# Nanobody design review: a putative Gemmobacter lipoprotein

Target, a putative lipoprotein from Gemmobacter (possibly one domain of it): MRIFQALTVVLGMLAPMPMLAQAQTLTGGDWQVADLPGITLPPDATPTLSFSAEGRVAGHSGCNRFTGGWTQDGLQLTFTAMATTRMACDSARMEVEDRMLAALGAVTTLALTPGGALELLGSDGLLLRATR

Starting nanobody, numbered sequentially along the chain: QVQLQESGGGLVQAGGSLRLSCAASGSIGEIAIMGWYRQAPGKQRELVAAITSDGKTQYANSVKGRFTISRDNAANTVYLQMNSLKPEDTAVYYCNVIVWYGDGDIEDYWGQGTQVTVSS

The predicted pose of the binder on its target:
């Protein structure tokens, strides 16, 4: 079955380039934050993001829910008009919320990893990583 | 619970202006975000503009510089001033409000839609 081994190698060599279109597709599912640098995420209050095709972003920041607008131009990503609910939680959840909302306010750039994780970046590097 | 009353649509010549209004009533929560979406025949509904209670705004790129959103928090009313209208702005325009409740619940409410038609 040397022909099938050769076809496997050719198929691997013809694998589509990591598609920027796939890296730019944010809609179609809830993103769960897996990493918020410098923060230990509570196991029962993982922050989330969901993007609508109509330009709305919504999710959970660890304590409160948020909603706002999003715009994308290639790999550039901006969140605007963000608003949050105003519940009080314990100090650990409030710290997660502060970092999550600060991260969203600082995002300039997105990337999708080969494994399909979403990385949101600002001027100083990674602000958060999420999976779906 | 929340009722939305839209007004101000209609037929206008290209280059003209219209002002849409949407008044919300019956809400027992905070109206955090008010805005406008539009849907042209055969197209997906899209955000046009949104405004938060503290005045932060978002605009679709296609309307930036031509449309202005504003709100009167005391009247729970949102306005969309549409200037320099183009045939491509022809659509049904929907008011949208997002209401927050003290238990962390969020609800979306939508108006019935108002037709805007821009003739060439």
């Amino acid at each position: 079955m040397r022909i099938f081994q050769a076809l496997t190698v050719v198929l691997g060599m013809l694998a589509p380039m990591p598609m920027l279109a796939q890296a730019q597709t944010l809609t179609g599912g809830d993103w769960q934050v897996a990493d918020l640098p410098g923060i230990t995420l509570p196991p029962d209050a993982t922050p989330t993001l969901s993007f609508s095709a109509e330009g709305r972003v919504a999710g959970h920041s660890g304590c409160n829910r948020f909603t706002g607008g999003w715009t994308q131009d290639g790999l550039q990503l901006t969140f605007t008009a963000m608003a949050t609910t105003r519940m009080a939680c314990d100090s650990a959840r409030m710290e997660v919320e502060d970092r999550m909302l600060a991260a969203l306010g600082a995002v300039t750039t997105l990337a999708l990893t080969p494994g399909g994780a979403l990385e949101l970046l600002g001027s100083d590097g990674l602000l958060l990583r999420a999976t779906r | 619970q929340v009722q939305l009353q839209e007004s101000g649509g209609g037929l206008v010549q290209a280059g003209g202006s219209l002002r849409l209004s949407c008044a919300a009533s019956g809400s027992i929560g905070e109206i955090a975000i008010m805005g406008w979406y539009r849907q042209a025949p055969g197209k997906q509904r899209e955000l046009v503009a949104a405004i938060t209670s503290d005045g932060k705004t978002q605009y679709a790129n296609s309307v930036k510089g031509r449309f202005t959103i504003s709100r009167d928090n005391a009247a729970n009313t949102v306005y969309l001033q549409m200037n320099s209208l183009k045939p491509e702005d022809t659509a049904v325009y929907y008011c949208n409000v997002i209401v927050w409740y003290g238990d962390g619940d969020i609800e979306d409410y939508w108006g019935q839609g108002t037709q805007v038609t821009v003739s060439s």

Every structure here is a computed model of target and binder, and every binding outcome is a prediction rather than a measurement.

## The CDR1 loop

The first candidate carried Ile33→Leu in the binder's CDR1. The starting design could not be placed reliably on the target, so Ile33 had no assignable contacts. Predicted affinity was essentially unchanged, and the start remained the running best. Moving the branch point of this hydrophobic side chain did not, by itself, settle the pose.

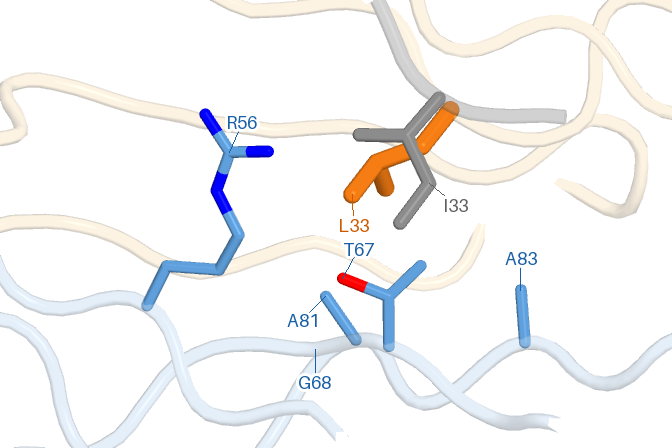
Ile33→Leu near target Arg56, Thr67 and Ala81, with the old side chain gray, the new one orange and target residues blue. In every panel, a dashed line is a polar contact in that particular model; the text follows the consensus of the predictions, so the two can differ.

Ala32→Lys changed the adjacent CDR1 residue, whose partners were equally unknown. This candidate underperformed the start in silico. Its placement was still uncertain, so no contact explained the cost of the longer, positive side chain.

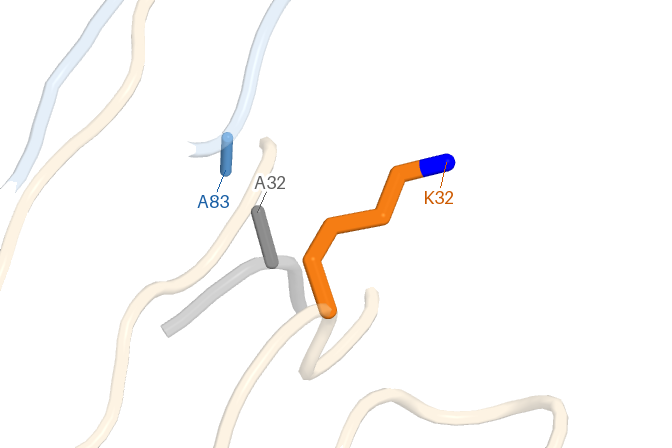
Ala32→Lys beside target Ala83.

Glu30→Asp shortened a CDR1 acid, also without known contacts, while keeping its charge. The predicted effect was neutral. The pose remained unresolved, and the start stayed the running best.

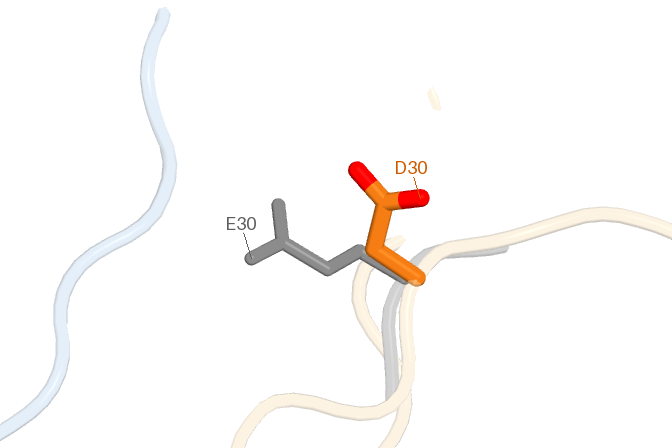
Glu30→Asp, with no target residue close enough to be drawn.

## CDR3 together with CDR1

Ile33→Leu + Ile98→Val + Gly104→Glu combined the earlier CDR1 mutation with two in CDR3, all at positions with no established partners. Predicted affinity increased greatly, and this candidate became the running best. In a now credible pose, Leu33 grazed target Ala81 and Val98 rested against target Thr67. Glu104 lay against target Met87 and hydrogen-bonded through its own backbone to target Arg65. Leu33 alone had made no difference, so the gain probably needed at least one CDR3 mutation, though neither was isolated.

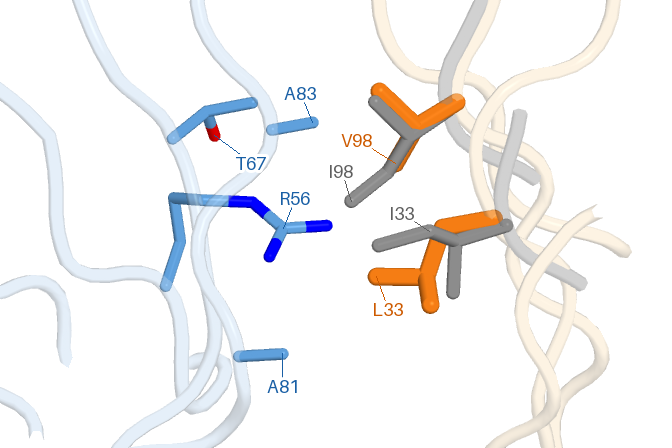
Ile33→Leu and Ile98→Val among target Arg56, Thr67, Ala81 and Ala83.

Tyr101→Arg + Glu104→Gly + Asp105→Arg made CDR3 much more positive. Tyr101 had no persistent partner, Glu104 touched target Arg65 and Met87, and Asp105 formed a salt bridge with that same arginine. The candidate scored level with the running best in silico and was not kept.

Neither new arginine found a lasting contact, but Gly104 retained the backbone bond to target Arg65. The pose shifted, and binder Asp54 replaced binder Glu30 in a salt bridge with target Arg86. Such compensation may have masked the losses, but the side chains of Glu104 and Asp105 did not appear essential.

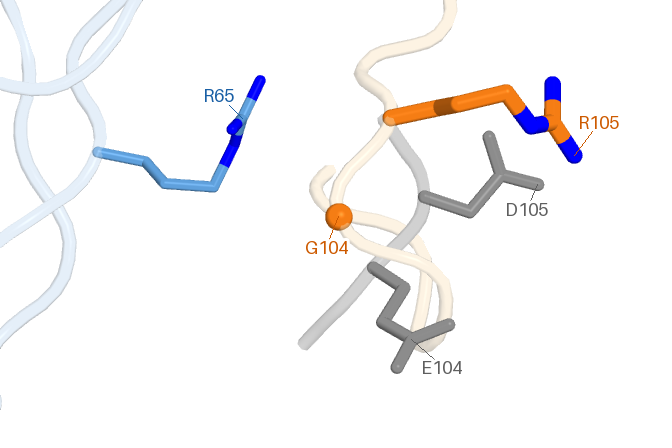
Glu104→Gly and Asp105→Arg near target Arg65.

Next came Leu33→Asp + Ile106→Val + Asp108→Gln. Leu33 had skimmed target Ala81, Ile106 had nestled against target Thr67, Ala83, Thr84 and Thr85, and Asp108 had formed a salt bridge with target Arg56. The combination was computed to be strongly unfavorable. No dependable pose survived. Adding charge beside a small nonpolar residue, trimming a hydrophobic contact and removing an ion pair could each have contributed.

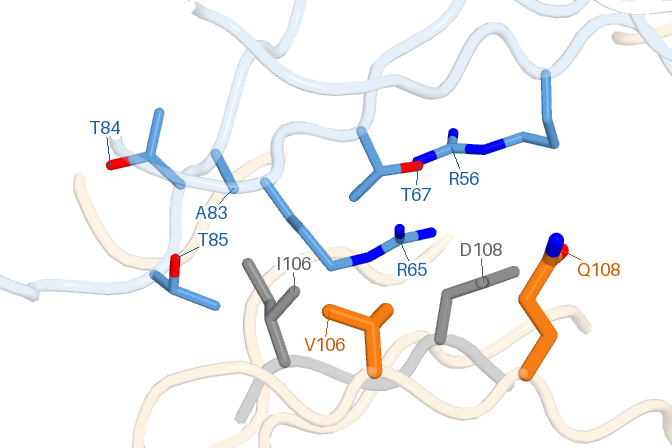
Ile106→Val and Asp108→Gln with target Arg56, Arg65, Thr67 and Ala83 through Thr85.

Asp103→Phe + Asp105→Gln + Asp108→Glu altered the CDR3 acids paired with target Arg86, Arg65 and Arg56, respectively. Asp103 also shared a backbone hydrogen bond with its partner. Predicted affinity decreased, and the running best stood.

Glu108 preserved its salt bridge, whereas Gln105 only brushed target Thr85. Phe103 kept the backbone bond and stayed against target Arg86 but could not pair with its charge, and binder Gly102 lost its bond to that arginine. Since Asp105 had been replaced earlier without net cost, a weaker hold on target Arg86 was a plausible, unproven cause.

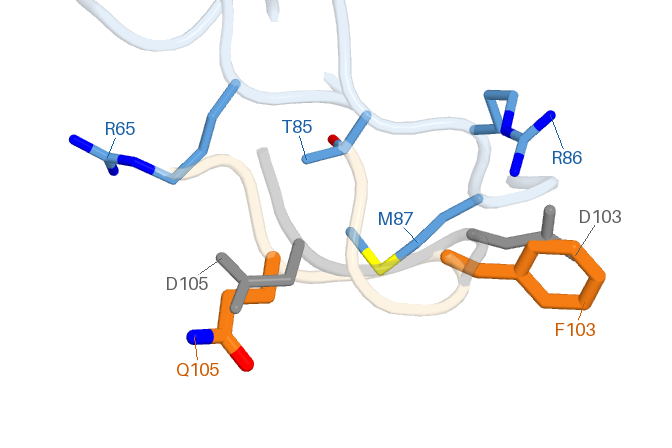
Asp103→Phe and Asp105→Gln near target Arg65, Thr85, Arg86 and Met87.

## CDR2 and CDR1 around target Thr80 and Ala81

Gln58→Asn removed a methylene from a CDR2 residue that touched target Thr80 and hydrogen-bonded to the backbone of target Ala81. The candidate outperformed the running best in silico by a wide margin and took its place, joining Asn58 to Leu33, Val98 and Glu104.

Asn58 kept both interactions and added contact with target Phe79. In the binder's framework, Tyr37 gained a hydrogen bond to target Arg56, Gln44 met target Ala53, and Arg45 formed a backbone-to-backbone bond with that alanine. The shorter amide probably satisfied the same backbone group while letting the framework sit more snugly.

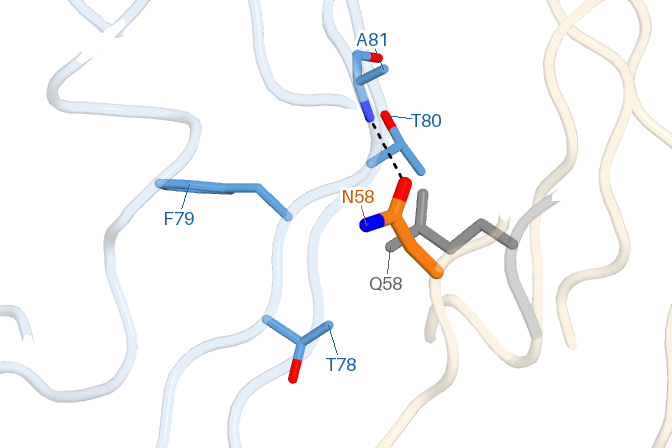
Gln58→Asn beside target Thr78, Phe79, Thr80 and Ala81.

Leu33→Tyr put an aromatic ring where leucine had lightly touched target Gly68, Thr80 and Ala81. The predicted effect was strongly negative. Tyr33 did make new contacts, lying against target Gly68 and Ala83 and hydrogen-bonding to target Arg56 and the Gly69 backbone. However, binder Leu47 lost its packing against target Trp70. The ring may have disturbed the neighboring fit at a cost its own bonds could not repay.

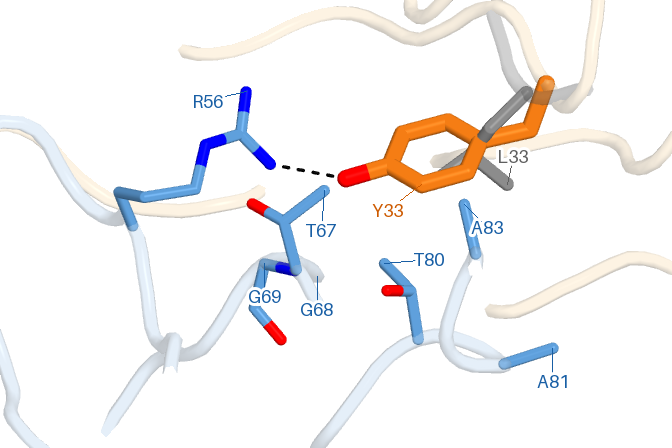
Leu33→Tyr among target Arg56, Gly68, Gly69, Ala81 and Ala83.

Asn58→Val replaced the amide that contacted target Phe79 and Thr80 and bonded to the Ala81 backbone. This candidate scored far below the running best in silico. Valine touched target Gly69, Thr80 and Ala81, but its side chain could not hydrogen-bond. The pose moved, with binder Tyr37, Arg45 and Leu47 forming new contacts at target Glu54 while Gln44 left target Ala53. Taken with the glutamine result, this suggested that position 58 needed both a short reach and a polar group.

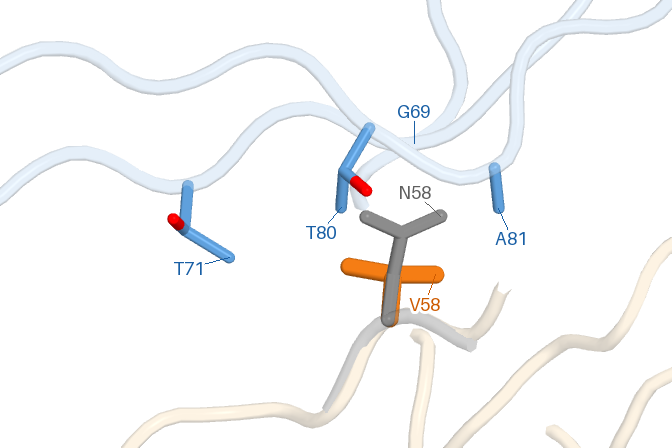
Asn58→Val near target Gly69, Thr71, Thr80 and Ala81.

## The base and tip of CDR3

Asn96→Ser shrank a residue at the base of CDR3 that hydrogen-bonded to target Arg56. Predicted affinity held roughly steady, and Asn96 was retained. Serine made the same bond, and binder Asp108 and Trp110 settled against that arginine, while binder Leu47 lost its backbone bond with target Trp70. Either small polar residue seemed adequate.

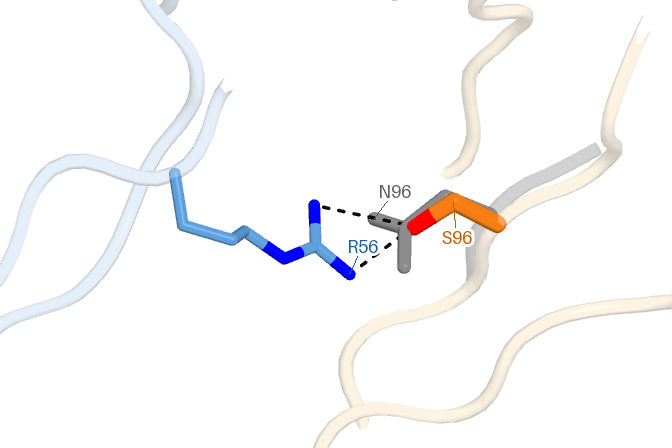
Asn96→Ser beside target Arg56.

Ile106→Asn introduced a polar side chain where isoleucine lay across target Phe66, Thr67, Thr84 and Thr85. The mutation was computed to be highly unfavorable. Asn106 made only glancing contact with target Arg65. The pose shifted, bringing binder Trp100 against target Ala83 through Thr85 and breaking the framework's hydrogen bonds to target Ala53 and Thr71. Isoleucine had probably anchored the loop by covering the nonpolar parts of this threonine-rich patch, a role poorly suited to an amide.

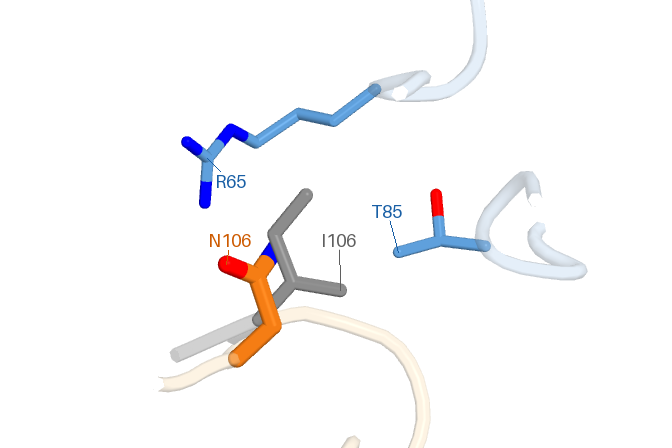
Ile106→Asn near target Arg65 and Thr85.

Leu33→Pro + Asp103→Tyr + Glu104→Leu changed the light CDR1 contact near target Ala81, the acid paired with target Arg86, and the residue touching target Arg65 and Met87. Predicted affinity decreased sharply. The binder could no longer be placed with confidence. Proline may have distorted the backbone, and tyrosine could not supply the salt bridge, but the mutations' separate effects remained unknown.

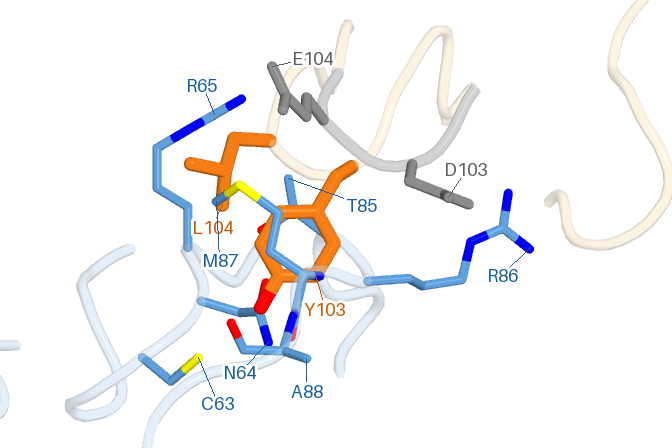
Asp103→Tyr and Glu104→Leu near target Cys63 through Arg65 and Thr85 through Ala88.

Glu104→Gln removed only the charge from the residue that leaned on target Met87 and bonded through its backbone to target Arg65. The computed effect was negligible, leaving Glu104 in the running best. Gln104 still met the methionine, although the backbone bond and the bond from binder Tyr37 to target Arg56 disappeared. As with glycine earlier, negative charge at 104 seemed dispensable.

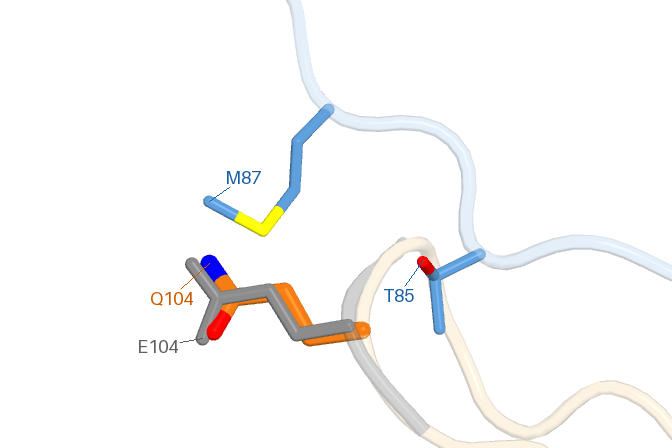
Glu104→Gln beside target Thr85 and Met87.

Thr52→Tyr + Trp100→Asp + Glu104→Arg spanned CDR2 and CDR3. Thr52 had grazed target Ala81, and Glu104 had touched target Arg65 and Met87. Trp100 had rested on target Arg86 while hydrogen-bonding to the target Thr84 backbone. The candidate badly underperformed the running best in silico.

Tyr52 and Arg104 found hydrogen bonds to the backbones of target Met82 and Cys63, respectively, but Asp100 merely skimmed target Thr84 and Thr85. The pose shifted and the framework let go of target Ala53. Losing the broad indole surface was a likely contributor, though the other mutations may have shared the blame.

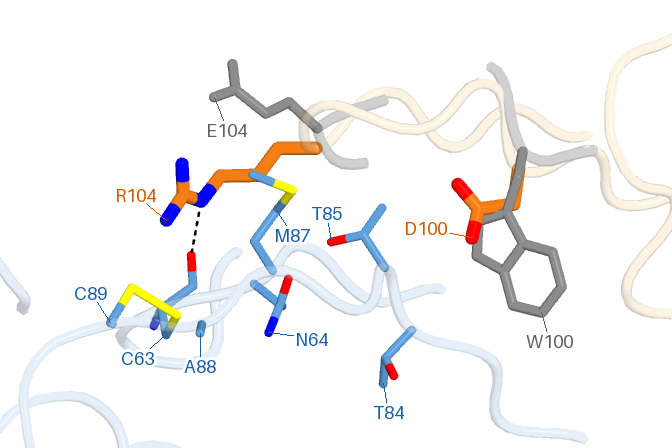
Glu104→Arg and Trp100→Asp near target Cys63, Thr84, Thr85 and Met87.

Val98→Trp enlarged a CDR3 residue that made only faint contact with target Arg56, Thr67 and Ala83. The predicted effect was large and negative. Trp98 pressed against the arginine and threonine, but binder Tyr37, Gln44 and Arg45 lost the interactions that had arrived with Asn58. The ring probably acted as a wedge, suggesting that valine's light contact had not signaled spare room.

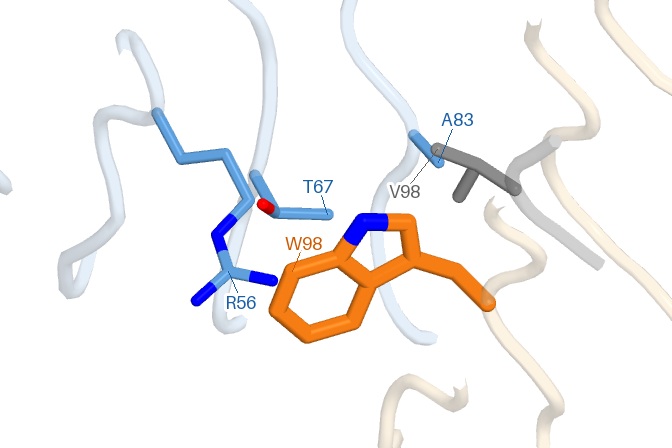
Val98→Trp among target Arg56, Thr67 and Ala83.

## What the target wants from a binder

The best design carried Ile33→Leu + Gln58→Asn + Ile98→Val + Gly104→Glu. It scored far above the start in silico and had a confidently modeled interface.

Final sequence: QVQLQESGGGLVQAGGSLRLSCAASGSIGEIALMGWYRQAPGKQRELVAAITSDGKTNYANSVKGRFTISRDNAANTVYLQMNSLKPEDTAVYYCNVVVWYGDEDIEDYWGQGTQVTVSS

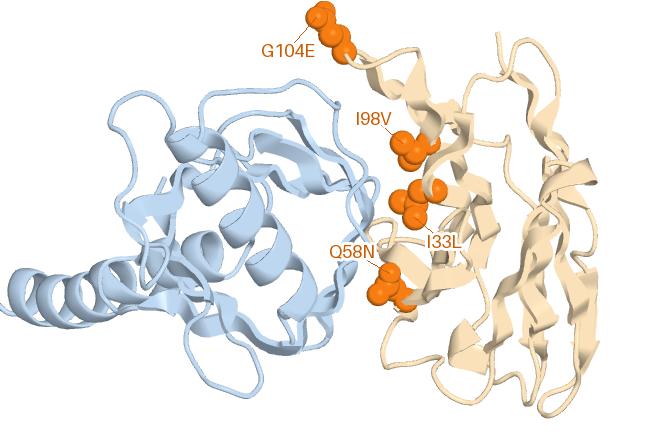
The whole final complex, with the target pale blue, the binder pale orange and side chains that differ from the start as orange spheres.

The predictions favored a short amide at binder position 58, bonded to the target Ala81 backbone, and a hydrophobic isoleucine at 106, covering the patch around target Thr67 and Thr85. Single mutations supported both. They also favored modest aliphatic residues at 33 and 98, and accepted either asparagine or serine at 96 facing target Arg56.

With less certainty, because the evidence came from combined mutations, they favored Trp100 and Asp103 against target Arg86 and an acid at 108 against target Arg56. Positions 101, 104 and 105 looked more permissive.

The framework also carried the modeled interface. Binder Tyr37 and Gln44 through Leu47 met the target around Ala53 to Arg56 and Gly69 to Thr71, and these contacts were often disrupted when predicted affinity fell. The predictions argued against bulky rings at 33 or 98, a nonpolar residue at 58 and a polar one at 106. Extra contacts at a mutated position were a poor guide when they came at the expense of the framework's fit.